The starting design was an antibody Fv modelled against a bacterial TusA-related sulfurtransferase, with loops from both chains resting on a highly charged surface.

Target sequence: MDIKLVNRSKVKSSKKRTSKFKPLLEAIEKLKPGGQAVEVSYTNEKNINSMRTAVYQFGKQNDIKVKSRRDADNKKIYFFRDK

Starting design: VH: EVQLVESGGGLVQPGGSLRLSCAASGFTFSKKNMNWVRQAPGKGLEWVGEIEREKSGGTTHYAESVKGRFTISRDDSKNSLYLQMNSLKTEDTAVYYCARFAPGYYGSSNSEVEKVPWGQGTTVTVSS VL: DIVMTQTPLSLSVTPGQPASISCKSSQSLDDDNNNFYLNWVLQKPGQSPQRLIYEASNRDSGVPDRFSGSGSGTDFTLKISRVEAEDVGVYYCMQDDSGYTFGQGTKLEIK

Here is the predicted structure of the unmutated complex.
Amino acid sequence: MDIKLVNRSKVKSSKKRTSKFKPLLEAIEKLKPGGQAVEVSYTNEKNINSMRTAVYQFGKQNDIKVKSRRDADNKKIYFFRDK
Amino acid sequence: EVQLVESGGGLVQPGGSLRLSCAASGFTFSKKNMNWVRQAPGKGLEWVGEIEREKSGGTTHYAESVKGRFTISRDDSKNSLYLQMNSLKTEDTAVYYCARFAPGYYGSSNSEVEKVPWGQGTTVTVSS
Amino acid sequence: DIVMTQTPLSLSVTPGQPASISCKSSQSLDDDNNNFYLNWVLQKPGQSPQRLIYEASNRDSGVPDRFSGSGSGTDFTLKISRVEAEDVGVYYCMQDDSGYTFGQGTKLEIK
């Protein structure tokens, strides 16, 4: 990731910012209740917290009741919708 | 600013049908899941069903007590939610509300205020 | 289906005194990320319902801070620290974990 701090004055509009999790959020948007789950392999525990926060915020903003379950033994996290 | 207005209630005989409408304004209706809730006279609230926003496929979900008899639909071009009620029973007598069950507020600013709007309700009486 | 059980079903409170309403669910309403699928709804006499609390403890916009929600797992509580006359009505807990289910309601009255 290329992360840069800029002055607030460079932020000219309140349009939706592009998330580093955009492909994940696009997959989340397609979830069906009781359907397939999104599986994400991870290597860094910090990314799990950031990923969950982004997914839950996206779900709440878009009326998607998304849940997650971590499988720490296999370094996977699953995002899904219950029936 | 946000408004839901139900209509179409009335008196109907058991076995009859009735179609309720809910007119929405003040928010982007097409992007929201919508719900019907009912309240029998002197009783508590009972969830009836939900229709998901169109981008989520417009999928419907129903309480077991109405499954197979009630159908929820929406017309996003008219900002309208509908409840088609068939094979009505006396137990379906209630005030019917349309509602948006908003999740908690998330965002980087407070410019987006999403109070959960409930309509004023429309009364359905199923009686012989 | 998740069953929601409220106690008490009726509560009579002297103005200025506290009130407490319990809600128990038939299964856990939280997850391993501190999400809580529990809401509190108030229906004042002659009015449509309105949400007070979401995610177990977060007050909706405009809800006075004398209302507080707490709990986890299967046990949740709504507290009113100092009941006022405008607080009369029926209070419902509602789960939004799997579908939606309301509790039976608790009628709050002023004595």

All structures and outcomes here were computed rather than measured. Binder residues carry the prefix H: (heavy chain) or L: (light chain), target residues have none, and numbering is sequential along each chain.

In CDR-H1, H:Asn33 lay against Asp63 and formed hydrogen bonds involving the backbones of both residues. CDR-H2 made salt bridges from H:Glu52 to Arg81 and from H:Arg53 and H:Lys55 to Glu29, while H:Arg100 in CDR-H3 paired with Asp63. On the light chain, L:Asp32, L:Glu55 and L:Asp97 met Arg52, Lys60 and Lys67, respectively, and the CDR-L3 backbone hydrogen-bonded to Lys65. This design was the first reference, and mutations were carried forward only when a design surpassed the reference and replaced it.

The first design, H:Glu52→Gly/H:Lys55→Gly, changed the CDR-H2 partners of Arg81 and Glu29. Binding was computed to be weaker than for the reference, and no reliable pose emerged. Glycine cannot form either salt bridge, and two extra glycines may also have loosened the loop.

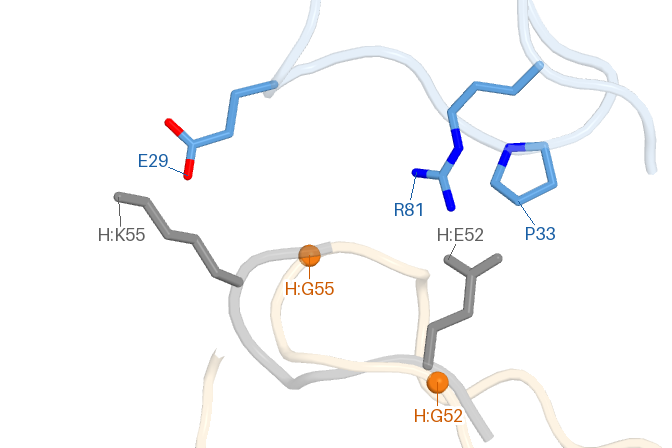
H:Glu52→Gly/H:Lys55→Gly near Glu29, Pro33 and Arg81, with old side chains gray, new ones orange and target residues blue. Dashes in these pictures mark polar contacts in a single prediction; the description keeps to bonds found in a majority of the models.

H:Asn33→Tyr/H:Gly107→Leu replaced the asparagine bonded to Asp63 and a CDR-H3 glycine with no consistent target contact. Modelling suggested that the binder lost affinity, and its placement became uncertain. A tyrosine ring probably could not reproduce the small amide's hydrogen bonding, though leucine may also have strained CDR-H3.

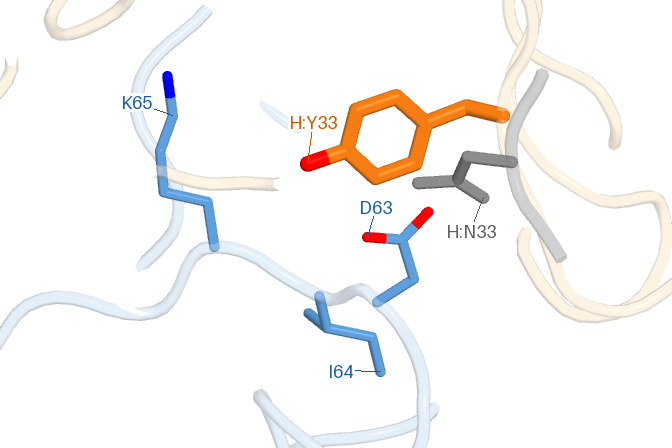
H:Asn33→Tyr beside Asp63, Ile64 and Lys65.

H:Asn33→Asp/L:Gly99→Ile altered the same asparagine and a CDR-L3 glycine whose backbone bonded to Lys65. The prediction was a setback, with no dependable complex. Aspartate keeps asparagine's shape but lacks its side-chain hydrogen-bond donor and could repel Asp63. Isoleucine might separately have distorted the backbone facing Lys65.

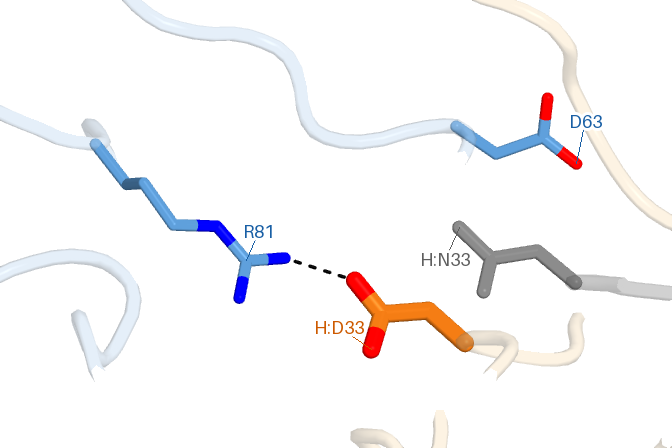
H:Asn33→Asp with Asp63 and Arg81.

H:Asn33→Thr/H:Ser56→Gly combined another substitution opposite Asp63 with one at a CDR-H2 serine that grazed Lys32 and Ile64. The target was predicted to be engaged less well than by the reference, and the pose was unresolved. Threonine is polar, but its short, branched side chain may not reach where the amide did.

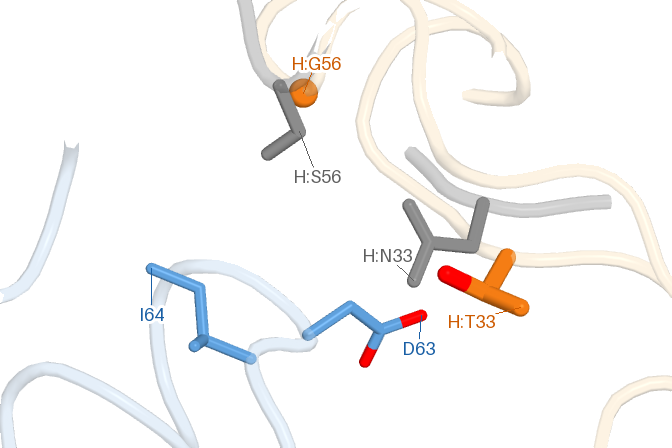
H:Asn33→Thr/H:Ser56→Gly near Asp63 and Ile64.

H:Thr28→Pro/L:Asn33→Ala changed a CDR-H1 residue without lasting target contact and a CDR-L1 residue resting against Arg52 and Tyr56. Computed binding was tighter, and this design became the reference. Alanine touched the same two helix residues, while proline stayed off the target, so the contacts did not explain the gain. Proline may have stiffened its loop, or a methyl group may have suited Tyr56 better than an amide.

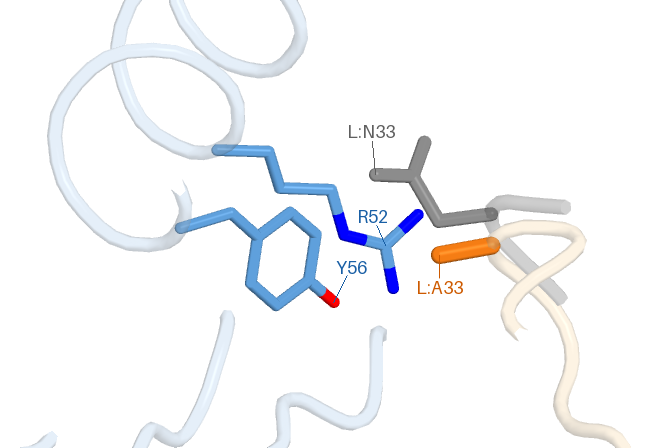
L:Asn33→Ala beside Arg52 and Tyr56.

H:Asn33→Ser/H:Ser108→Asp shortened the partner of Asp63 and put a charge at a CDR-H3 position with no regular contact. Modelling suggested a large loss of affinity and gave no trustworthy pose. Serine, like threonine, may have been too short to bond to the Asp63 backbone, although the added aspartate could share the blame.

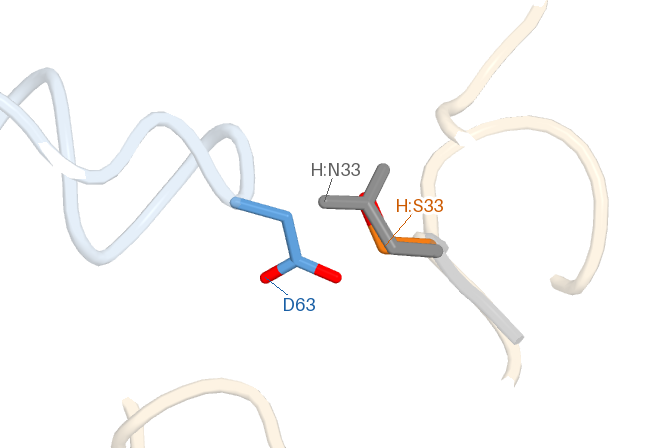
H:Asn33→Ser opposite Asp63.

In H:Arg53→His/L:Ser98→Trp, the original arginine had paired with Glu29 and both touched and hydrogen-bonded to Asn62, while the serine had bonded to the Lys83 backbone. The predicted result was a large setback, and the binder could not be placed reliably. Histidine, shorter and mostly neutral, probably could not serve both of arginine's partners, and tryptophan put bulk in place of a small hydroxyl.

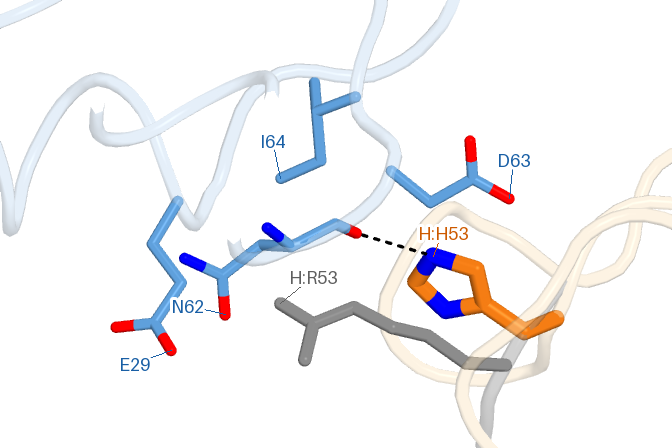
H:Arg53→His with Glu29, Asn62, Asp63 and Ile64.

H:Lys32→Arg/H:Ser108→Thr made conservative changes to a CDR-H1 lysine that brushed Asp63 and to the noncontacting CDR-H3 serine. In the model, the target was engaged about as well as by the reference, so neither mutation was kept. Arginine formed a salt bridge with Asp63 and a hydrogen bond to the Gln61 backbone, while threonine found no partner. New polar contacts may only repay the cost of shedding water.

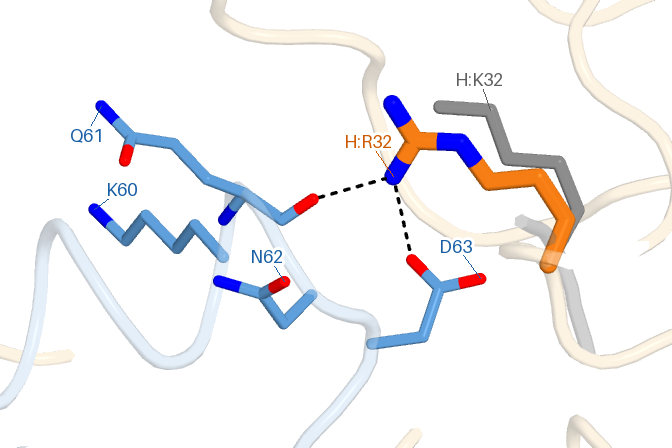
H:Lys32→Arg near Lys60, Gln61, Asn62 and Asp63.

H:Lys55→Tyr/L:Ala33→Gln replaced a lysine that lay against Glu29 in a salt bridge and the alanine touching Arg52 and Tyr56. Binding was computed to be much weaker, with no settled pose. Losing the positive charge near Glu29 was a plausible cause, as with glycine earlier, but glutamine may also have fitted poorly against the helix.

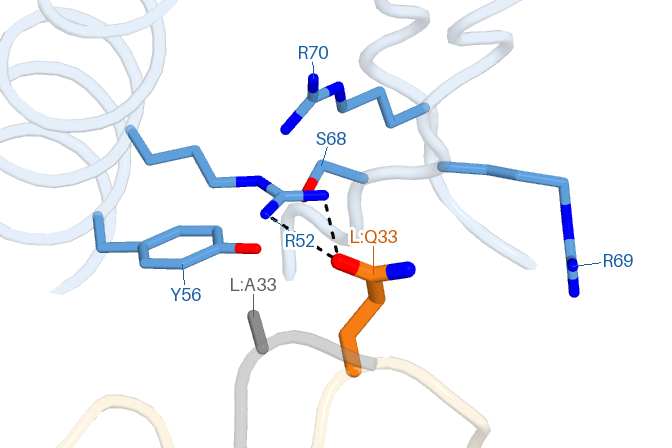
L:Ala33→Gln with Arg52, Tyr56, Ser68, Arg69 and Arg70.

H:Lys32→Arg/H:Phe101→Leu again changed the lysine bordering Asp63, now alongside a CDR-H3 phenylalanine lacking stable target contact. Modelling suggested that the binder gained affinity, and both mutations entered the reference. Arginine again bonded to Asp63 and the Gln61 backbone. Leucine stayed off the target, but H:Ala102 now rested on Asp63, and H:Pro103 left Lys60. Since arginine had brought no gain in its earlier pairing, leucine may have helped by resettling CDR-H3, alone or in concert with it.

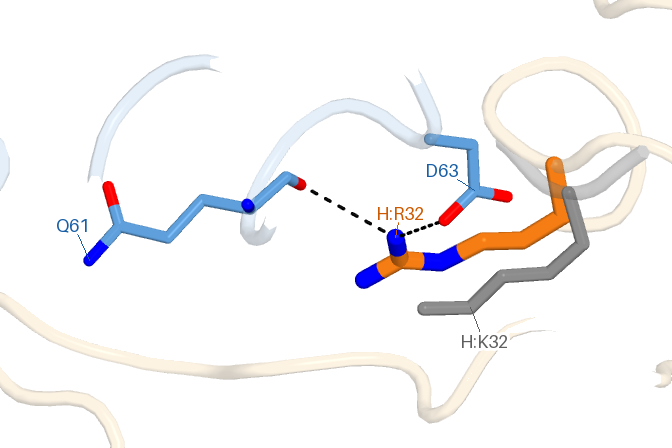
H:Lys32→Arg beside Gln61 and Asp63.

H:Tyr105→Ala/L:Phe36→Tyr trimmed a CDR-H3 ring that lay against Lys60 and Gln61 in the reference and added a hydroxyl to a noncontacting CDR-L1 residue. The change was predicted to be neutral, and the reference stood. Alanine still touched Lys60 but not Gln61, and L:Tyr36 gained no contact. The ring at H:105 therefore seemed dispensable.

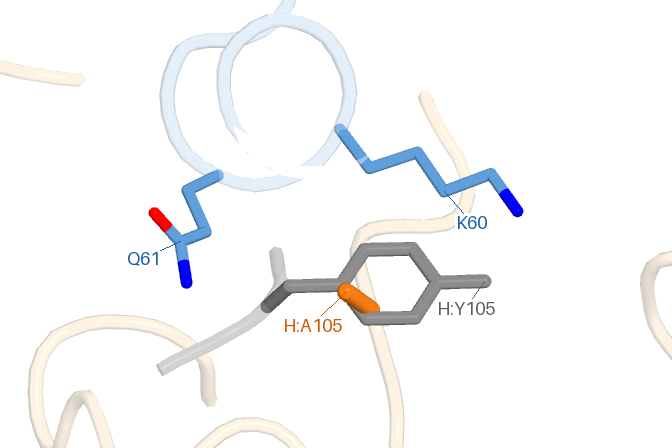
H:Tyr105→Ala with Lys60 and Gln61.

H:Tyr105→Trp/L:Tyr100→Gln enlarged that ring over Lys60 and Gln61 and replaced a CDR-L3 tyrosine that only skimmed Lys65. Predicted engagement was far worse than for the reference. Both new residues kept the old contacts, leaving the loss unexplained. L:Tyr100 might have supported its loop or the pairing of the chains, or tryptophan might have been awkward to accommodate.

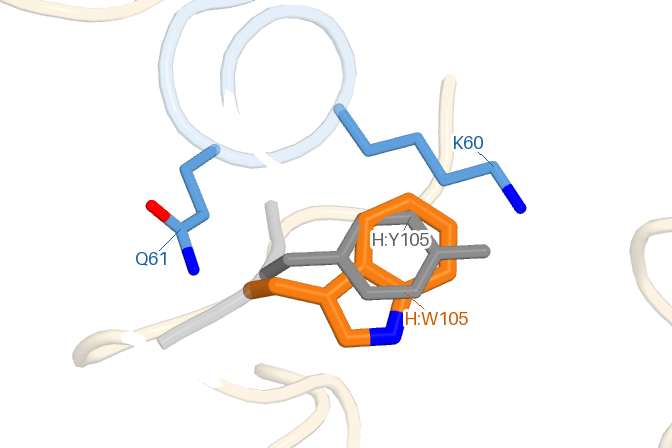
H:Tyr105→Trp beside Lys60 and Gln61.

H:Glu52→Asp/H:Arg53→Leu shortened the acid paired with Arg81 and replaced the arginine bonded to Glu29 and Asn62. Computed binding was far weaker, and no credible pose was found. Leucine can make neither of arginine's polar contacts, and aspartate, despite keeping the charge, may have fallen short of Arg81.

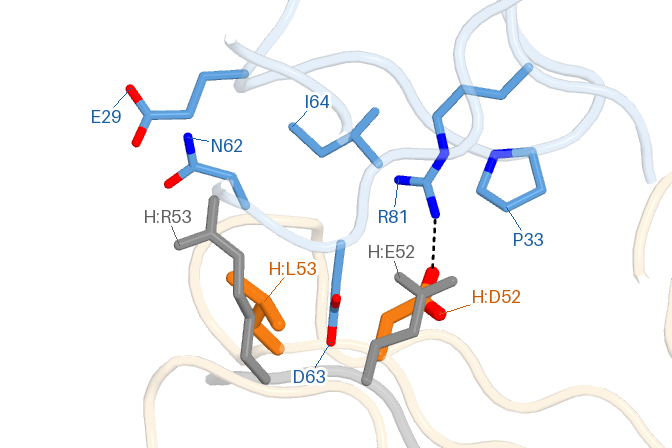
H:Glu52→Asp/H:Arg53→Leu with nearby residues including Glu29, Asn62 and Arg81.

H:Tyr105→Ile/L:Ala33→Phe changed the tyrosine on Lys60 and Gln61 and the alanine, which by then touched only Tyr56. Modelling suggested a loss of affinity, even though contacts were added. Isoleucine kept both neighbours and gained a backbone-to-backbone hydrogen bond with Lys60, and phenylalanine reached Arg52 as well as Tyr56. Elsewhere, L:Asp32 met Ser68 and L:Tyr37 met Lys65. These contacts did not account for the loss, but the larger residue at L:33 may have forced a less favourable fit.

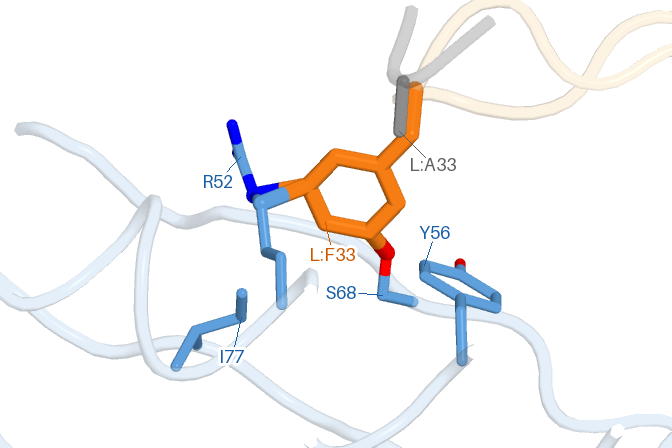
L:Ala33→Phe among Arg52, Tyr56, Ser68 and Ile77.

H:Gly58→Tyr/H:Glu112→Thr altered positions in CDR-H2 and CDR-H3, neither in sustained contact with the target. The prediction was an improvement, and the pair joined the reference. Neither new residue made a persistent contact, and H:Arg32 lost its hydrogen bond to Gln61. The benefit was presumably indirect, perhaps through loop shape or the removal of a negative charge.

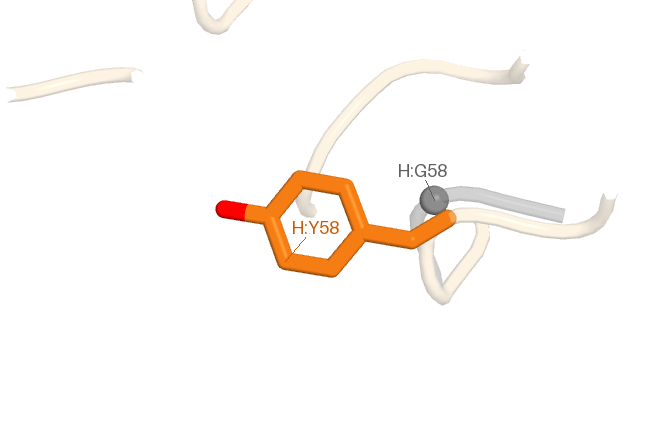
H:Gly58→Tyr, with no target residue close enough to be drawn.

H:Ser56→Tyr/H:Ser108→Tyr replaced two serines at the rim, the first grazing Lys32 and Ile64 and the second now just reaching Ser14. The target was predicted to be engaged far less well than by the reference, with no well-defined pose. One or both sites probably lacked room for an aromatic ring.

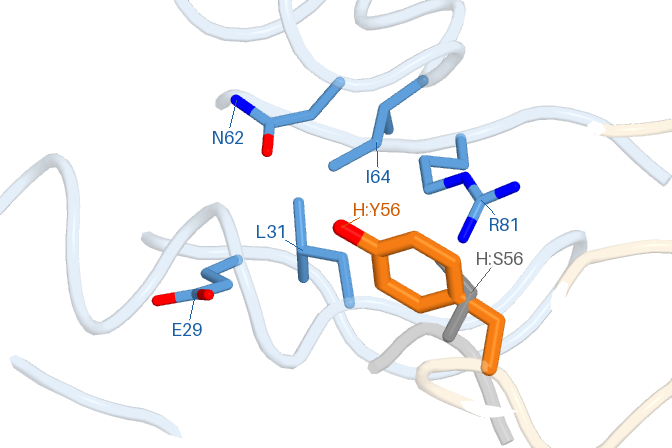
H:Ser56→Tyr near Glu29, Leu31, Asn62, Ile64 and Arg81.

The best design overall carried H:Thr28→Pro/H:Lys32→Arg/H:Gly58→Tyr/H:Phe101→Leu/H:Glu112→Thr/L:Asn33→Ala. It was predicted to bind far better than the starting design, and its interface was modelled with confidence.

Final design: VH: EVQLVESGGGLVQPGGSLRLSCAASGFPFSKRNMNWVRQAPGKGLEWVGEIEREKSGYTTHYAESVKGRFTISRDDSKNSLYLQMNSLKTEDTAVYYCARLAPGYYGSSNSTVEKVPWGQGTTVTVSS VL: DIVMTQTPLSLSVTPGQPASISCKSSQSLDDDANNFYLNWVLQKPGQSPQRLIYEASNRDSGVPDRFSGSGSGTDFTLKISRVEAEDVGVYYCMQDDSGYTFGQGTKLEIK

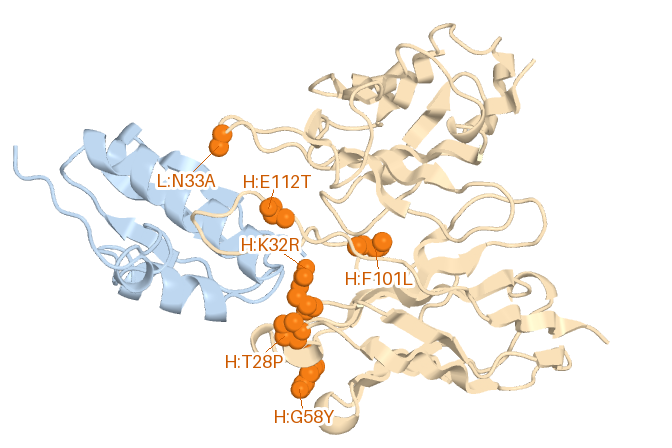
The whole final complex, with the target pale blue, the binder pale orange and side chains that differ from the start as orange spheres.

For this target, the predictions favoured a polar, charge-matched interface. Asp63 was held by the amide of H:Asn33, an arginine at H:32 and the small H:Ala102. In CDR-H2, the preferred residues were glutamate at H:52 for Arg81, arginine at H:53 for Glu29 and Asn62, and lysine at H:55 against Glu29. The light-chain acids facing Arg52, Lys60 and Lys67 were never varied but kept their salt bridges, and the backbone bonds from L:Asp96 and L:Gly99 to Lys65 also persisted. A small alanine suited L:33 beside Tyr56, while H:105 appeared not to need a ring.

The predictions argued against replacing H:Asn33, stripping charges from CDR-H2, or adding bulk at H:56, L:33, L:98 and L:99, and they suggested caution at L:Tyr100. Because mutations came in pairs, each of these preferences remains an inference. The favoured designs preserved the polar core, and each included a change at a loop position outside direct contact with the target.